A small hydrophobic patch surrounded by acidic side chains poses a double problem for an antibody: it has to cover exposed phenylalanine and proline while finding partners for nearby carboxylates and backbone groups. That was the site here, on a C-type lysozyme inhibitor domain-containing protein from Bacteroidota.

Target sequence: MKKLLAVFILALAPIALQAQDKPFCNLYGSFFKSPTKQGADYWVYVEKESDAFADMLIFEEENKLYADEPGVWFFVDNKGLADYSIFFTKDKSEADFTIYFTDSPTFAGCK

Starting antibody Fv: VH: EVQLVQSGAEVKKPGESLKISCKGSGYTFTNPAVAWVRQMPGKGLEWMGMILLSSGNTRYSPSFQGQVTISADKSITTAYLQWSSLKASDTAMYYCARTLDPDSTSFHYWGQGTLVTVSS VL: DIVMTQTPLSSPVTLGQPASISCRSSQSRLYSKGSGFFSWLQQRPGQPPRLLIYKASTRASGVPDRFSGSGAGTDFTLKISRVEAEDVGVYYCMQELKGSITFGGGTKVEIK

Structure prediction before any mutation:
């Protein structure tokens, strides 16, 4: 629903969109995989085959202590323990942004 | 079977521009990363930066940020290292190296090196 | 900035005898799989670097079993069980973190 009108309603607020060019680029910490769109802070599409069209590269951490920089994400099983909740959509067109999981911590984050 | 072939040696003067290349062959680029490494005469290895060939996403060492440009041409599987204005202190051997995507923690393949000499 | 300190700086070794090279990272904050981002390189005279060990202890393809790596956290060791003439060169440790890759200063292995 929120994606049908696009984040970029350019005719009405071009300066505001430019000022918030990629707010998701600052995301790090603990994340809960929400089973529903309603319960999620973000709707995210995961690129599986290539990083070419991903907005952000994610290095998955196994310890919250080390998930302390943009693009370094630690998944938790309990929403109460998470900094953010994510719904992983199968429909790229409705996603707030797209990610690719990388094995290289060097490339974690946005371009 | 996998090879990284670098462009040939360069002799330049201070202030000139230069772009050297690293072409990969013998593999499929699904998500390759290419690093550039400097070795000054008689010195150790220095990481300059890296690029993902598929997206053009780059990372630079703080010592080289703003000093060089790393770029890529995915269609010919080639990474580039570029100076807008060379200094004599840029005289060095320059290596490219490639990581493997699911195992991107190490440089499995190395180019032969490009010797850059900058002298007046 | 991360500093990778290698010791010794130079390791003259009698042919057929062992050599041991240490590398210590100044970084106290590592990924939980920190050893998975640690490697050893060999550079023979006049040649490009060559990967020997990655993930702290896994030998790269074509590397003889006389080379072994160990360690975790901030302290890592490369061992050559019996040094051969072709092992002469400079050995570098290397570590990858977010946004950065760092090499050690190098250890020269030579036959005495």

All structures and mutation effects came from computed models of the interface, and none was measured. H: and L: mark the antibody's heavy and light chains, each numbered sequentially, while unprefixed residues belong to the target. Each variant was built from and compared with the best design so far, called the reference.

In the starting model, H:Ala33, H:Met50, H:Leu52 and H:Arg59 surrounded Phe107, while L:Tyr31 and L:Phe37 covered Phe59 and Pro105. L:Glu96 hydrogen-bonded to Ser104 and Thr106.

## Variant 1: A hydroxyl in CDR-L1

L:p.Phe37Tyr was predicted to be tolerated, with no real gain, and was not kept. The ring still lay against Phe59 and Pro105, and its new hydroxyl reached the Asp103 backbone. That hydrogen bond may only have repaid the cost of displacing water.

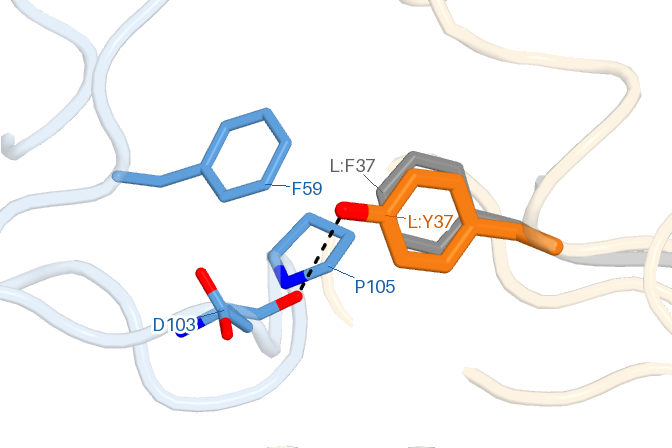
L:p.Phe37Tyr with Phe59, Asp103 and Pro105, showing the old side chain in gray, the new one in orange and target residues in blue. Here and below, any dashes link polar atoms that lie close in one sampled model; the text counts only contacts that most of the models share.

## Variant 2: An acid in CDR-H3

With H:p.Ser104Asp, predicted binding was essentially unchanged, and the reference stood. The serine had only grazed the target's Asp103 and Ser104, and the aspartate made no lasting contact, which suggests there was little to lose.

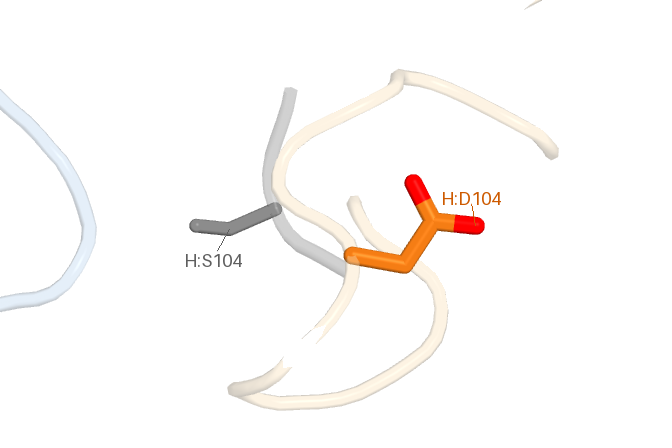
H:p.Ser104Asp, with the old binder overlaid on the new pose and no target residue near enough to draw.

## Variant 3: Two heavy-chain loops

Together, H:p.Thr58Met and H:p.Leu100Gly were predicted to stabilize the complex, and this variant became the reference. H:Met58 merely brushed Phe107, as the threonine had, and neither H:Leu100 nor H:Gly100 steadily touched the target.

The new contacts arose elsewhere. H:Ser104 hydrogen-bonded to Asp103, H:Thr105 settled against that same residue, and H:Asn57 bonded to Asp51. A more flexible CDR-H3 could explain some of this, but the pair alone could not show which mutation mattered.

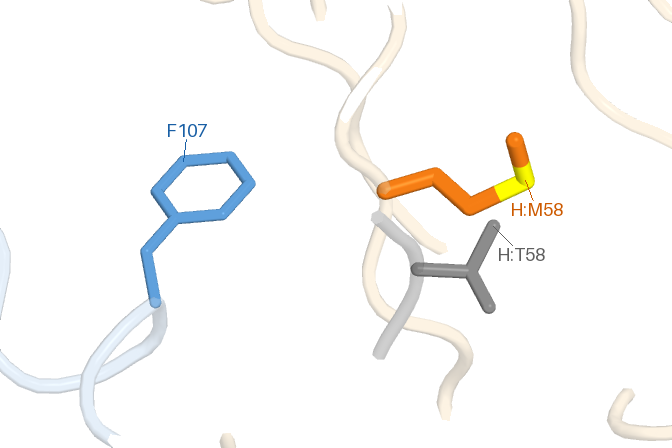
H:p.Thr58Met beside Phe107.

## Variant 4: A reversion in CDR-H2

H:p.Met58Thr was computed to be neutral, so the reference kept its methionine. Both side chains only skimmed Phe107. Since the previous gain survived this reversion, it most likely came from H:p.Leu100Gly, acting indirectly.

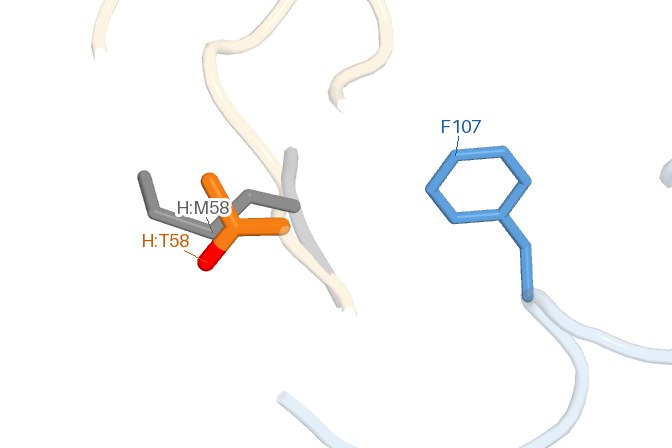
H:p.Met58Thr beside Phe107.

## Variant 5: A ring in CDR-H2

H:p.Met50Phe was predicted to destabilize the complex severely and was dropped. Methionine had nestled against Thr106 and Phe107, whereas the phenylalanine variant could not be placed reliably, leaving no new contacts to interpret. Plausibly, a rigid ring did not fit where a flexible chain had.

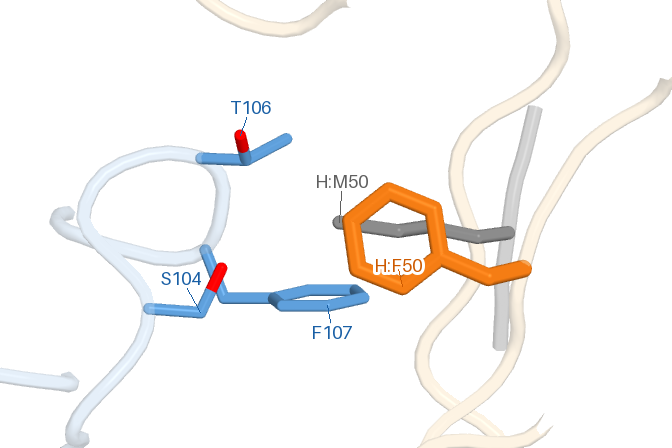
H:p.Met50Phe with the target's Ser104, Thr106 and Phe107.

## Variant 6: Two polar residues made nonpolar

The combination of H:p.Asn57Ile and L:p.Glu96Met underperformed in silico and was set aside. H:Ile57 gave up the asparagine's hydrogen bonds to Asp51, kept its contact with Lys111 and added Leu57. L:Met96 lost the glutamate's bonds to Ser104 and Thr106, and both H:Trp47 and H:Arg59 lost their packing against Thr106. The loosening around Thr106 was a reasonable suspect, though either mutation could have contributed.

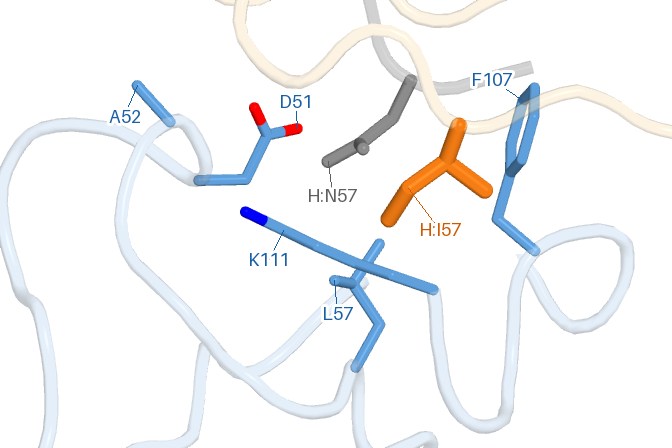
H:p.Asn57Ile among Asp51, Ala52, Leu57, Phe107 and Lys111.

## Variant 7: Neighbors in CDR-H2

Predicted binding was stronger with H:p.Asn57Val and H:p.Met58Thr, and both were carried forward. Valine rested against Lys111 without the asparagine's bonds to Asp51. H:Arg59 regained a hydrogen bond to the Cys110 backbone, and CDR-H3 exchanged its Asp103 contacts for a bond from H:Thr105 to the target's Ser104.

The reversion alone had been neutral, so valine probably supplied the gain. A nonpolar side chain may suit the hydrocarbon stem of Lys111 better than an amide does.

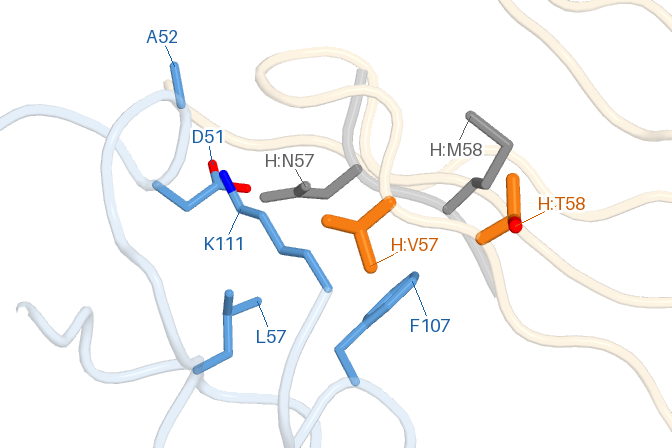
H:p.Asn57Val and H:p.Met58Thr with Asp51, Ala52, Leu57, Phe107 and Lys111.

## Variant 8: Both CDR3 loops

Pairing H:p.Pro102Thr with L:p.Ile101Val was computed to be unfavorable, and neither was kept. The proline's glancing contact with Asp103 disappeared, while L:Val101 stayed at the fringe of Thr106, like the isoleucine. Within CDR-H3, one hydrogen bond to the target replaced another. These small shifts did not explain the decline.

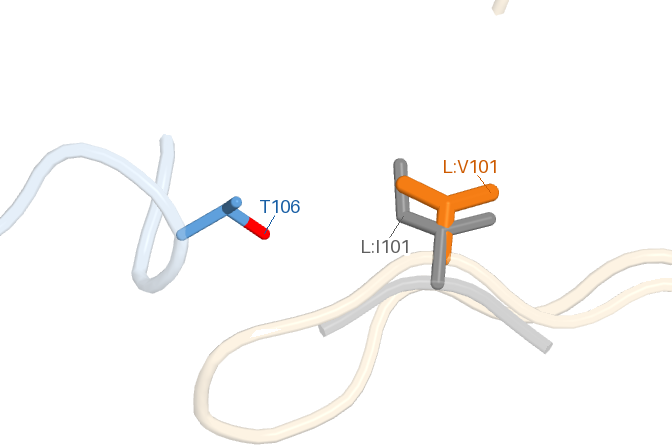
L:p.Ile101Val near Thr106.

## Variant 9: A glycine in CDR-L3

L:p.Ser100Gly was predicted to be advantageous and entered the reference. Neither residue had more than a faint contact with Thr106, but the surroundings changed. L:Tyr31 left Phe59 and hydrogen-bonded to Glu69, L:Lys98 bonded to the Tyr66 backbone, and L:Glu96 shifted its packing from Thr106 to Ser104. Glycine's backbone freedom may have let the light-chain loops settle more comfortably.

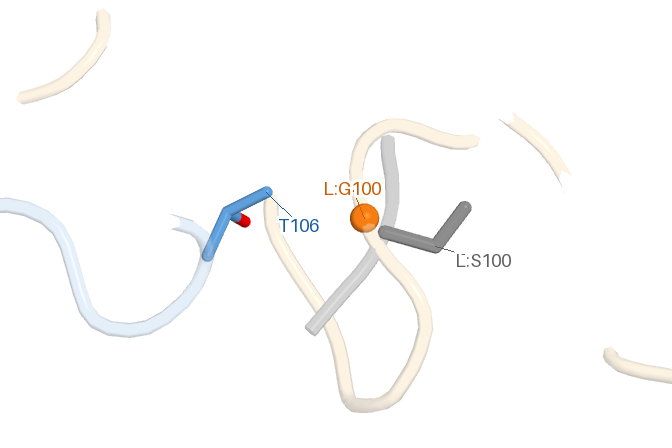
L:p.Ser100Gly near Thr106.

## Variant 10: Light-chain aromatics

L:p.Tyr31Phe with L:p.Glu96Tyr was predicted to be highly damaging, so the reference stayed. Lacking a hydroxyl, L:Phe31 lost the bond to Glu69, although it covered Phe59 and Pro105. L:Tyr96 still hydrogen-bonded to Ser104 but no longer to the side chain or backbone of Thr106. L:Lys98 also lost its salt bridge to Asp68. The depleted polar network probably mattered, but the two mutations' shares could not be separated.

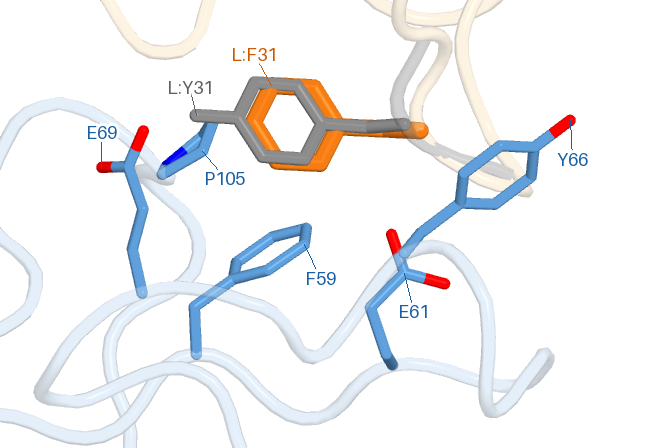
L:p.Tyr31Phe with Phe59, Glu61, Tyr66, Glu69 and Pro105.

## Variant 11: A histidine in CDR-H3

H:p.Pro102His performed about as well as the reference in silico and was not adopted. Histidine made no steady contact where proline had grazed Asp103. Proline therefore seemed dispensable, suggesting that variant 8 had suffered from threonine specifically, from its light-chain mutation or from the combination.

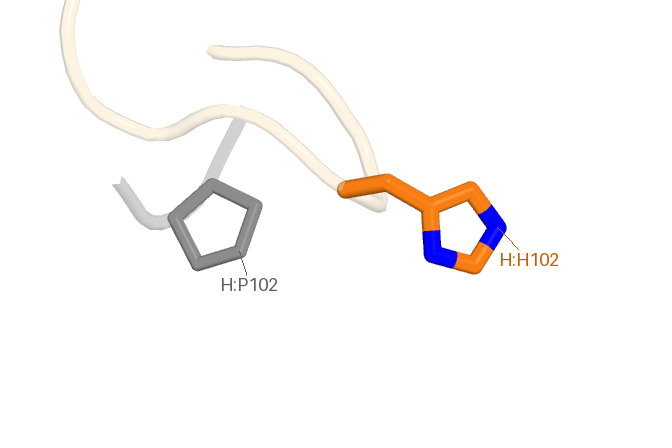
H:p.Pro102His, with the old binder superimposed on the new pose and no target residue close enough to show.

## Variant 12: An amide in CDR-H2

H:p.Met50Gln was predicted to be tolerated but offered no advantage, so methionine remained. Glutamine stayed against Phe107 and let go of Thr106, while CDR-H3 picked up contacts with Asp103. Set beside the phenylalanine result, this suggested that a slender, flexible shape mattered more here than hydrophobicity.

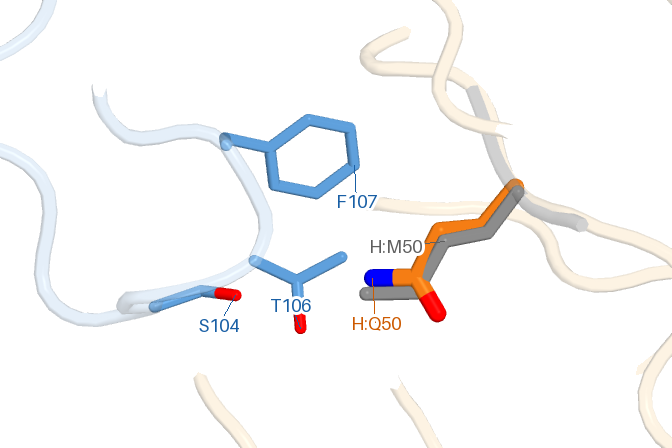
H:p.Met50Gln with the target's Ser104, Thr106 and Phe107.

## Variant 13: A ring and a shorter acid

With L:p.Leu30Tyr and L:p.Glu96Asp, predicted binding was weaker, and the pair was discarded. L:Tyr30 remained peripheral, brushing Glu61 as well as the leucine's neighbor Tyr66. L:Asp96 kept the bonds to the Ser104 and Thr106 side chains but missed the Thr106 backbone, perhaps because it is one methylene shorter. The hydrogen bonds gained in variant 9 also vanished, though neither mutation could be blamed alone.

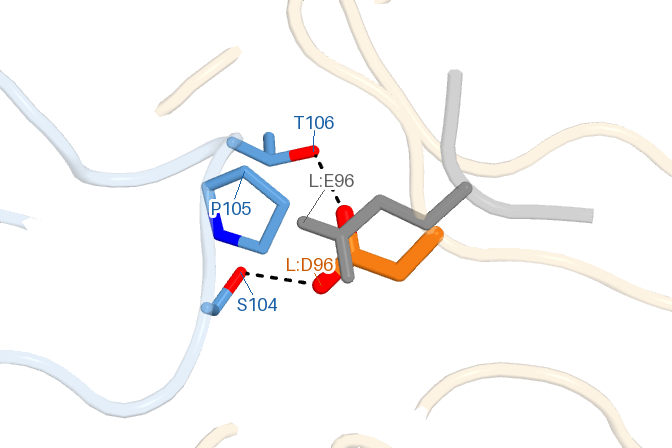
L:p.Glu96Asp with the target's Ser104, Pro105 and Thr106.

## Variant 14: An extra carbon in CDR-H2

H:p.Val57Ile left predicted binding about the same, and valine was retained. Isoleucine kept the Lys111 contact and also reached Leu57, to no evident benefit. Its tolerance here pointed to L:p.Glu96Met as the likelier problem in variant 6, although the backgrounds differed.

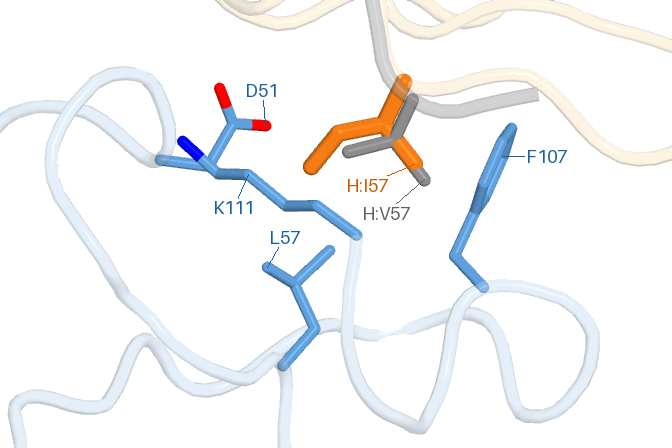
H:p.Val57Ile with Asp51, Leu57, Phe107 and Lys111.

## What the predictions favored

The best design was variant 9, which differed from the start by H:p.Asn57Val, H:p.Leu100Gly and L:p.Ser100Gly. It far outperformed the starting antibody in silico, with moderate confidence in the modelled interface.

Final design: VH: EVQLVQSGAEVKKPGESLKISCKGSGYTFTNPAVAWVRQMPGKGLEWMGMILLSSGVTRYSPSFQGQVTISADKSITTAYLQWSSLKASDTAMYYCARTGDPDSTSFHYWGQGTLVTVSS VL: DIVMTQTPLSSPVTLGQPASISCRSSQSRLYSKGSGFFSWLQQRPGQPPRLLIYKASTRASGVPDRFSGSGAGTDFTLKISRVEAEDVGVYYCMQELKGGITFGGGTKVEIK

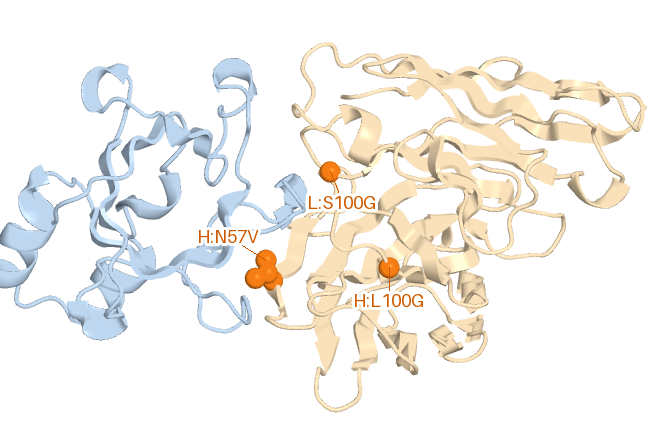
The whole final complex, with the target in pale blue, the binder in pale orange and side chains that differ from the start as orange spheres.

The predictions favored a binder built around the target's Pro105, Thr106 and Phe107. H:Ala33, H:Met50 and H:Leu52 supplied nonpolar surface for Phe107, H:Trp47 met Thr106, and the rings of L:Tyr31 and L:Phe37 covered Pro105. H:Arg59 hydrogen-bonded along the target's backbone, while L:Glu96 had the reach to bond with Ser104 and with both the side chain and backbone of Thr106. At the acidic rim, H:Ser54 and H:Ser55 offered hydroxyls to Asp51, L:Ser32 bonded to Glu61, L:Arg29 paired with Asp68, and L:Lys98 with Asp68 and Glu69.

Around this core, the models preferred a branched nonpolar residue such as H:Val57 beside Lys111, along with H:Gly100 and L:Gly100, which probably helped their neighbors make contact. They argued against a bulky ring in place of H:Met50, where a flexible, unbranched chain sufficed. They also counseled keeping L:Glu96, since every variant that replaced it underperformed in silico, although it was never mutated alone.